Scientist: The target is an anti-sigma factor antagonist from Bacteroidota: MNFSFTQNKSAHVTVFFLQGRLMEKHHATALINEIENALANGCNKFILNLEKLEYLNSTGLGVLISLYTKIRNHSGELILSNISEPVKKLILISKLNSVFTIIENTDDAKKYFQTKPIS

The starting nanobody, numbered sequentially along its chain, is: QVQLQESGGGLVQAGGSLRLSCAASGGDNPPLVMAWFRQAPGKAREFAAGINTVRGYTDYEDSVKGRFTISRDNAKNTMYLQMNSLKPEDTAVYYCAATLWNILGSLSRRSLYDYWGKGTQVTVSS

The two are predicted to dock like this:
């Protein structure tokens, strides 16, 4: 399945539901643009739900790193939720497990953003 | 594979204290989140305390707040649970659990943890 996403915005959090195969940088142009638009409008709390992300190669992982960096540069936070075992393995092999913040599911990630952050 | 070794369990009088240790070894990546679960006789294994060492975040079950303190020495890859004001209800096998992921929010779900120790018995007598 080609890469695509849907989104759900609330007053404080934007959730992107990723699906398909993220293998090339140009697959993510629309996602990057939506994140940039949200940041420009003052939204800085994001969740990427990866439940339906079937495949991610090293280029696709690079896209996720660039989104993380872009959000952090706007004093925002990006949480990954619903990560599959193949994607977890790719992140571990790449030694990026300390870079990404992970919460088990989207509902818990929303609750985290609604409660007091510890740091 | 990460291996977890608990120590410090034993028999203690009510009102007393114990300090549990969990040493993590092996594997190519150090654990980023560690936790203590406990299992009393005839009960399910339940969360007691957890720590995210990247962010310094801790999480405690309500019944142990103020009495138990979780900490970690990152240089030694060792987690500690200081247990004060022990009660007979604290009698359980205490299990160390770990994950390689930087998890925030509630640390209480068993499914978050990929690695488990064999447990150490804590018995609190009246």
């Amino acid at each position: 399945m080609n890469f695509s996403f849907t989104q759900n915005k609330s007053a404080h959090v934007t959730v992107f539901f990723l699906q398909g195969r993220l293998m090339e940088k140009h697959h993510a142009t629309a996602l990057i643009n939506e994140i940039e638009n949200a940041l420009a409008n003052g939204c800085n709390k994001f969740i990427l739900n990866l439940e339906k992300l079937e495949y991610l190669n090293s280029t696709g992982l690079g896209v996720l790193i660039s989104l993380y960096t872009k959000i952090r540069n706007h004093s925002g936070e990006l949480i990954l939720s619903n990560i599959s075992e193949p994607v977890k393995k790719l992140i571990l092999i790449s030694k990026l497990n300390s870079v990404f913040t992970i919460i088990e599911n989207t509902d818990d990630a929303k609750k985290y953003f609604q409660t007091k952050p510890i740091s | 594979q990460v291996q977890l070794q608990e120590s410090g369990g034993g028999l203690v009088q009510a009102g007393g204290s114990l300090r549990l240790s969990c040493a993590a070894s092996g594997g190519d990546n150090p654990p980023l989140v560690m936790a203590w679960f406990r299992q009393a006789p005839g009960k399910a294994r339940e969360f007691a305390a957890g720590i995210n060492t990247v962010r310094g975040y801790t999480d405690y079950e309500d019944s142990v707040k103020g009495r138990f303190t979780i900490s970690r020495d990152n240089a030694k890859n060792t987690m500690y649970l200081q247990m004060n004001s022990l009660k007979p209800e604290d009698t359980a096998v205490y299990y160390c659990a770990a994950t390689l992921w930087n998890i925030l929010g509630s640390l209480s779900r068993r499914s978050l943890y990929d690695y488990w120790g064999k447990g150490t018995q804590v018995t609190v007598s009246s």

All structures and effects on binding discussed here are computed, not measured.

What happens with leucine in place of Trp101, in the binder's CDR3 loop?

Colleague: The tryptophan rests against target Lys88, Ile91, Leu92, Asn97 and Ile102. Predicted binding is improved, and this design becomes the template for further replacements. Leucine keeps target Lys88, Leu92 and Ile102, while binder Asp114 gains a salt bridge to that lysine and binder Arg109 loses one to target Asp108. The smaller side chain may let the loop settle better.

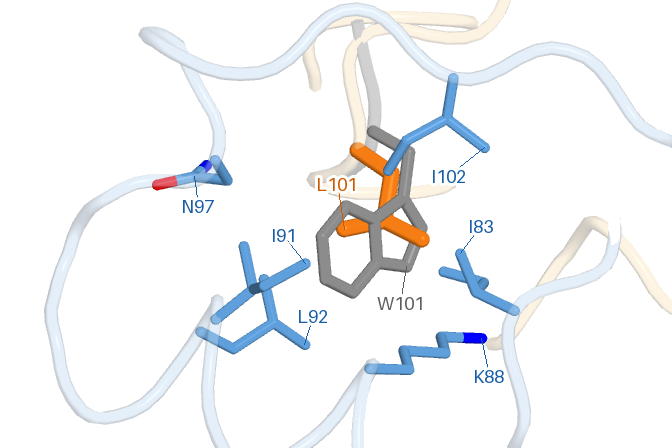
Leucine (orange) in place of Trp101 (gray), with target residues including Lys88, Leu92 and Ile102 in blue. Dashes in these pictures mark polar contacts in a single prediction; some don't hold up in repeat predictions, and the text doesn't count them.

Scientist: How about histidine in place of Tyr57, serine in place of Asn102 and aspartate in place of Leu104?

Colleague: Tyr57, in CDR2, has no steady contact. Asn102 hydrogen-bonds to target Thr101, Leu104 lies against target Thr101, Ile103 and Tyr112, and both pair their backbones with target Ile102. The variant ranks far worse and cannot be placed confidently. Putting a charge on that largely hydrophobic patch is a plausible cause, though not isolated.

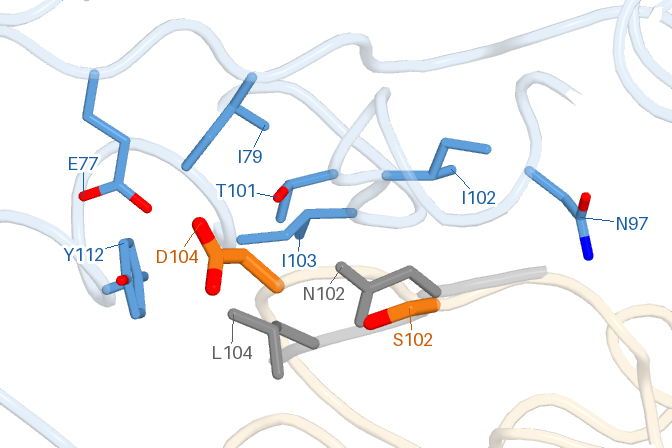
Aspartate in place of Leu104 and serine in place of Asn102, overlaid on the template's pose near target Thr101, Ile102 and Tyr112.

Scientist: And tryptophan in place of Arg55, phenylalanine in place of Leu101 and leucine in place of Asn102?

Colleague: Arg55, in CDR2, forms a salt bridge with target Glu77 and a hydrogen bond with target Tyr112. The other two meet the target around Ile102. Predicted binding is greatly reduced, with no reliable pose. Lost polar bonds or added bulk could be responsible.

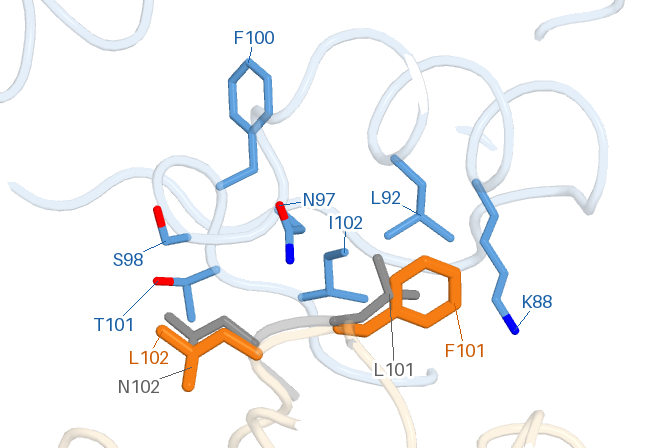
Phenylalanine in place of Leu101 and leucine in place of Asn102, overlaid on the template's pose near target Leu92 and Ile102.

Scientist: What does isoleucine in place of Leu112 do?

Colleague: This CDR3 leucine only grazes target Lys88. Predicted binding is essentially unchanged, so the template stays. Isoleucine grazes the same lysine, as might be expected of a conservative replacement at the rim.

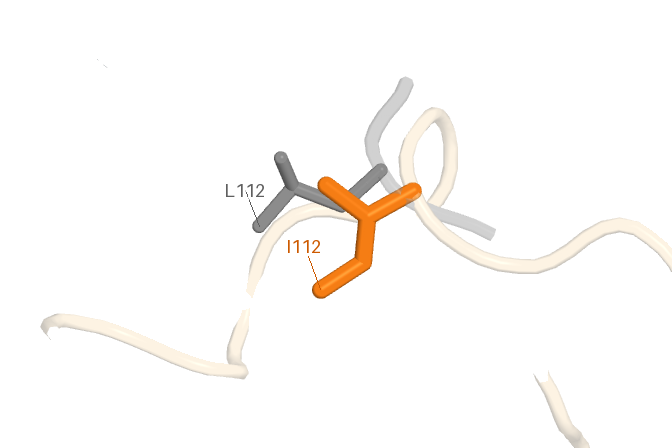
Isoleucine in place of Leu112, with no target residue close enough to draw.

Scientist: And proline in place of Gly105?

Colleague: The glycine, also in CDR3, just brushes target Ile103. This variant is predicted to bind worse, and its pose is uncertain. Proline restricts the backbone, perhaps unfavorably with the loop's present sequence.

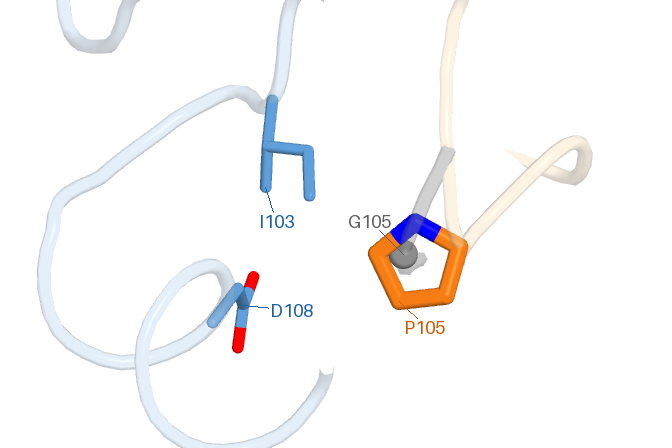
Proline in place of Gly105, beside target Ile103 and Asp108.

Scientist: What about next door, with proline in place of Ser106?

Colleague: The serine has no consistent partner on the target. The design ranks about the same and is not kept. Proline does lean on target Asp108, but that contact alone seems to add little.

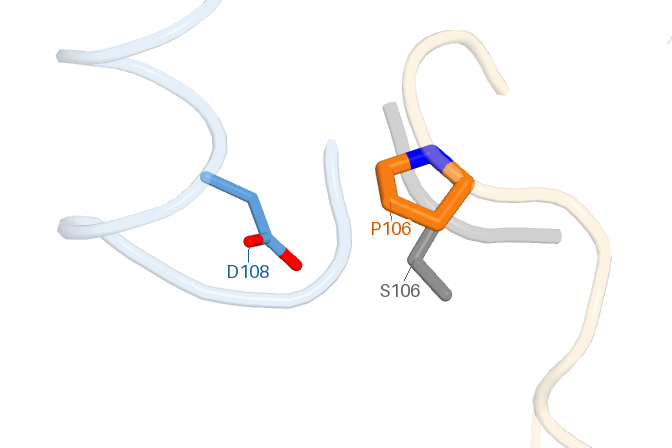
Proline in place of Ser106, beside target Asp108.

Scientist: This round has isoleucine in place of Leu100, glutamine in place of Leu104 and aspartate in place of Ser106. How does it fare?

Colleague: Leu100 in CDR3 touches target Leu92 and makes a backbone hydrogen bond to target Asn97. Leu104 covers its hydrophobic patch, and Ser106 is free. The modelled interface deteriorates sharply, leaving no dependable pose. Glutamine may suit the patch poorly, and aspartate could repel target Asp108.

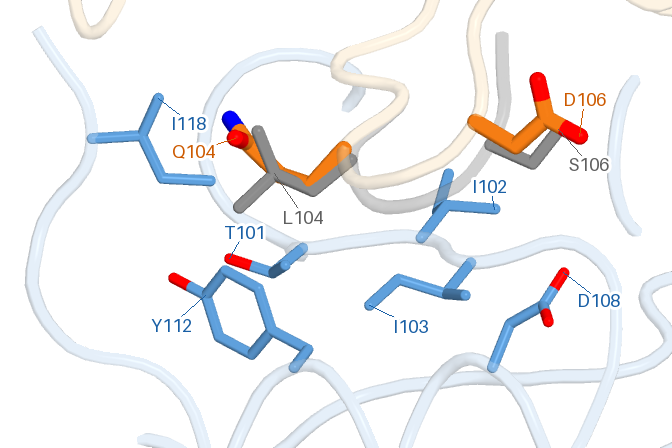
Glutamine in place of Leu104 and aspartate in place of Ser106, near target Ile103, Asp108 and Tyr112.

Scientist: What of arginine in place of Tyr57, aspartate in place of Leu100 and tyrosine in place of Arg109?

Colleague: Tyr57 still lacks a steady partner, Leu100 meets target Leu92, and Arg109 in CDR3 forms a salt bridge with target Glu104. The variant underperforms in silico, and its contacts are uncertain. Giving up a hydrophobic contact and a charge pair may explain it.

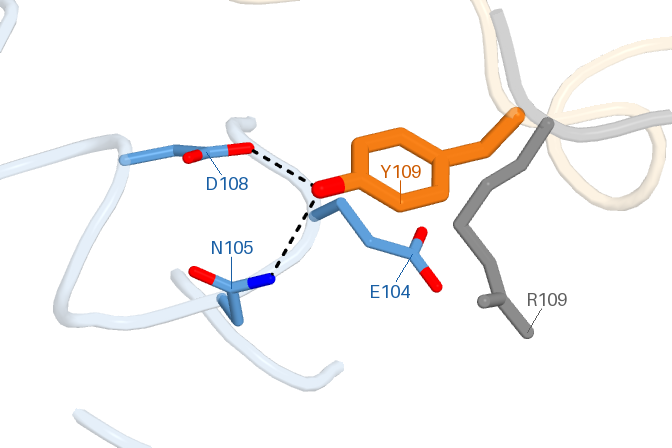
Tyrosine in place of Arg109, near target Glu104, Asn105 and Asp108.

Scientist: And glutamine in place of Leu100, isoleucine in place of Asn102 and glutamine in place of Asp114?

Colleague: The original side chains engage target Leu92, Thr101 and Lys88, respectively. This design is predicted to bind far worse, without a trustworthy pose. Each replacement removes matching chemistry, whether a nonpolar surface, a hydrogen-bonding group or a negative charge, so any could contribute.

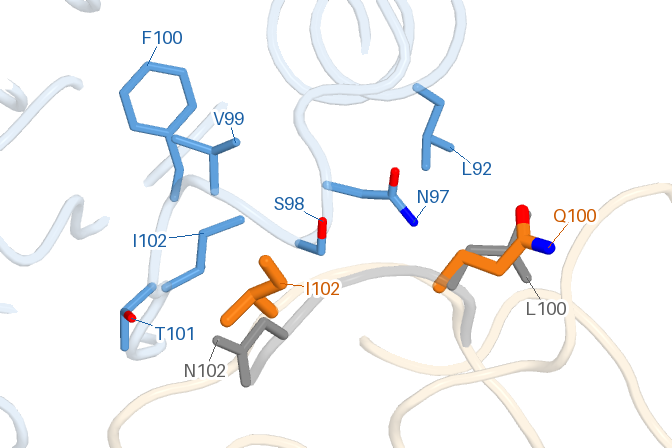
Isoleucine in place of Asn102 and glutamine in place of Leu100, overlaid on the template's pose near target Leu92, Asn97 and Thr101.

Scientist: What about aspartate in place of Gly56, glutamate in place of Arg110 and isoleucine in place of Leu112?

Colleague: Gly56 in CDR2 and Arg110 in CDR3 make no lasting contact, and Leu112 skims target Lys88. Predicted binding is about the same, and the template stands. Isoleucine now skims target Glu104, while neither acid engages the target, probably why they are tolerated here.

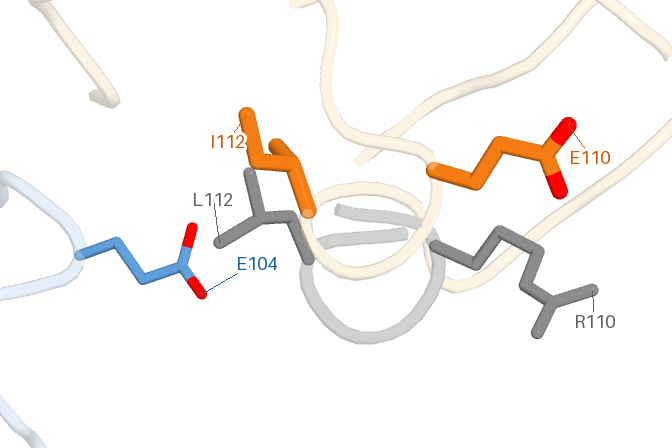
Isoleucine in place of Leu112 and glutamate in place of Arg110, with target Glu104.

Scientist: What if a round combines proline in place of Gly105, proline in place of Ser106 and isoleucine in place of Leu112?

Colleague: Between them, the original residues only brush target Ile103 and Lys88. The combination ranks far better and becomes the template, although singly the first replacement ranks worse and the others are neutral. Pro105 lightly touches target Ile103, Tyr112 and Pro117, Pro106 rests on target Asp108, and Ile112 grazes target Glu104. Binder Asn102 gains hydrogen bonds to the backbones of target Asn97 and Ser98, and binder Arg109 moves its salt bridge from target Glu104 to Asp108. Together, the replacements may favor a loop shape that none achieves alone.

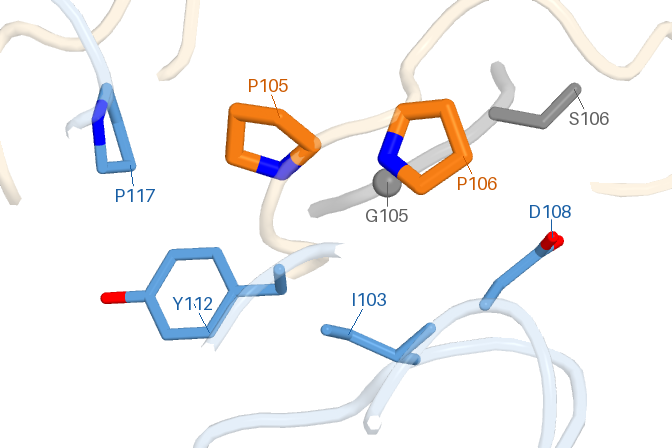
Prolines in place of Gly105 and Ser106, near target Ile103, Asp108, Tyr112 and Pro117.

Scientist: How about valine in place of Leu32 and arginine in place of Leu104?

Colleague: Leu32, in CDR1, sits against target Asn97 and Ser98, and Leu104 still covers target Thr101, Ile103 and Tyr112. Predicted binding is sharply reduced, and no pose is convincing. Arginine probably fits the hydrophobic patch poorly, though the shorter valine may also cost contact.

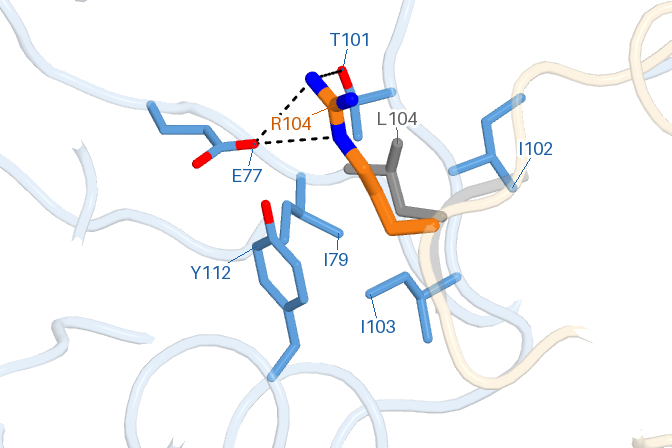
Arginine in place of Leu104, near target Glu77, Ile79, Ile103 and Tyr112.

Scientist: And leucine in place of Tyr57, phenylalanine in place of Ile103 and aspartate in place of Leu104?

Colleague: In this template, Tyr57 hydrogen-bonds to target Tyr112 and lies along target Pro117 to Ser119. Binder Ile103 touches target Ile102, and Leu104 occupies its usual patch. The variant ranks far worse. Leu57 has no steady contact, while Phe103 spans target Ile102 to Glu104. Asp104 keeps the backbone pairing but loses target Tyr112. Losing that tyrosine from two sides may outweigh the new contacts.

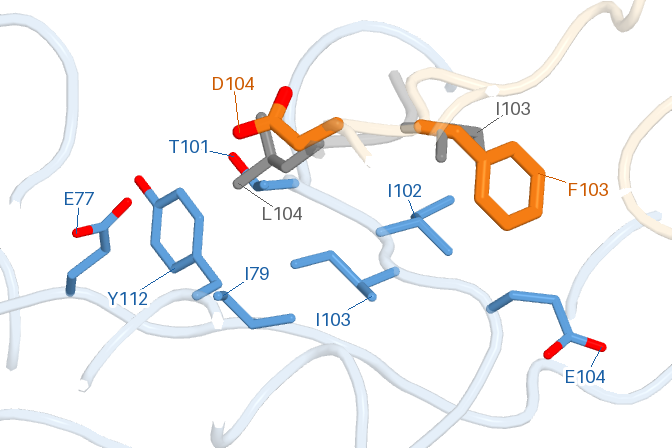
Aspartate in place of Leu104 and phenylalanine in place of Ile103, near target Ile102, Ile103 and Tyr112.

Scientist: What follows from asparagine in place of Leu100 and lysine in place of Pro105?

Colleague: Leu100 rests on target Leu92, and Pro105 skims target Ile103, Tyr112 and Pro117. The modelled interface deteriorates greatly. Asn100 retains the backbone bond to target Asn97 but loses Leu92. Lys105 meets target Ile103 and Asp108 and pairs with the backbone of target Glu104, while binder Pro106 leaves Asp108. Lost hydrophobic contact or a looser loop could be the cause.

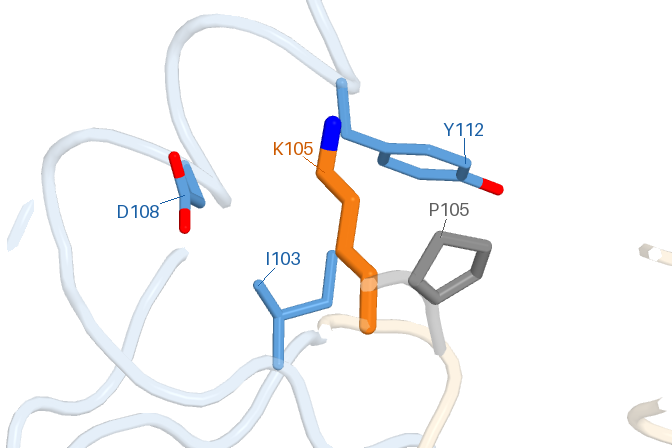
Lysine in place of Pro105, with the template overlaid on the new pose, near target Ile103, Asp108 and Tyr112.

Scientist: And aspartate in place of Gly56 by itself?

Colleague: The glycine now brushes target Ile118 and Ser119. Predicted binding is reduced. Aspartate holds no steady contact. Its earlier tolerance came with other replacements and another template, so the target's tail may now leave less room here.

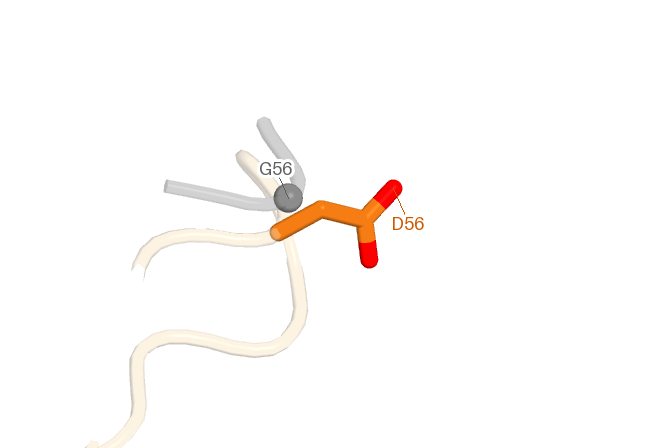
Aspartate in place of Gly56, with no target residue near enough to show.

Scientist: What about serine in place of Thr53 and tyrosine in place of Pro105?

Colleague: Thr53, in CDR2, has no regular partner, and Pro105 makes only its glancing contacts. The variant outperforms the template in silico and replaces it. Ser53 stays unengaged, whereas Tyr105 lies against target Ile103, Asp108, Lys111 and Tyr112. Binder Asp28 gains a backbone hydrogen bond to target Lys95 and Arg109 regains its salt bridge to target Glu104, though Asn102 loses its bond to target Asn97. The broad aromatic ring is the likelier contributor, but neither replacement is tested alone.

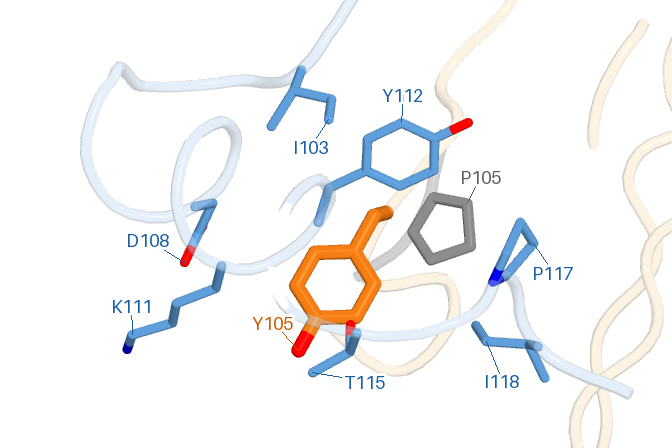
Tyrosine in place of Pro105, near target Ile103, Asp108, Lys111 and Tyr112.

Scientist: Which design ranks best overall?

Colleague: That one, which has a confidently modelled interface and is predicted to bind far better than the start: QVQLQESGGGLVQAGGSLRLSCAASGGDNPPLVMAWFRQAPGKAREFAAGINSVRGYTDYEDSVKGRFTISRDNAKNTMYLQMNSLKPEDTAVYYCAATLLNILYPLSRRSIYDYWGKGTQVTVSS

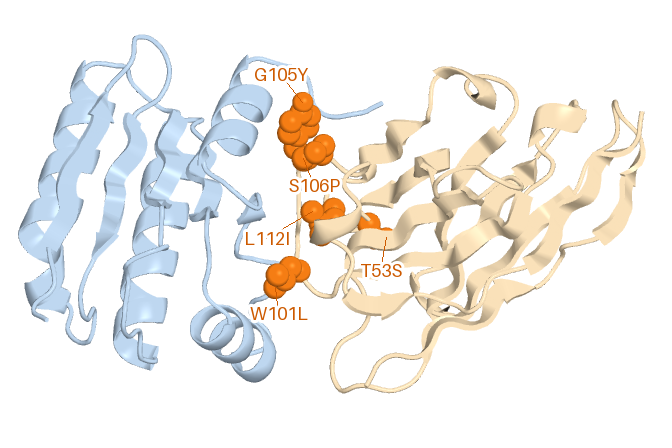
The final complex, with the target pale blue, the binder pale orange and side chains that differ from the start as orange spheres.

Scientist: So what does this target want from a binder?

Colleague: The predictions favor a CDR3 whose positions 102 and 104 pair backbones with the target's strand at Ile102. Around that, they favor leucines at binder positions 100 and 101 against target Leu92, a hydrogen-bonding asparagine at 102, and leucine at 104 against target Ile103 and Tyr112. Binder Tyr105 and Pro106 extend the contact, though their support comes from combinations. Complementary charges surround this core, with binder Arg55 facing target Glu77, Arg109 facing target Glu104 and Asp108, and Asp114 facing target Lys88.

The predictions argue against polar or charged side chains at binder positions 100 and 104 and against replacing Asn102, all on evidence from grouped replacements. They also disfavor proline at 105 on its own, and aspartate at 56 once CDR2 meets the target's tail.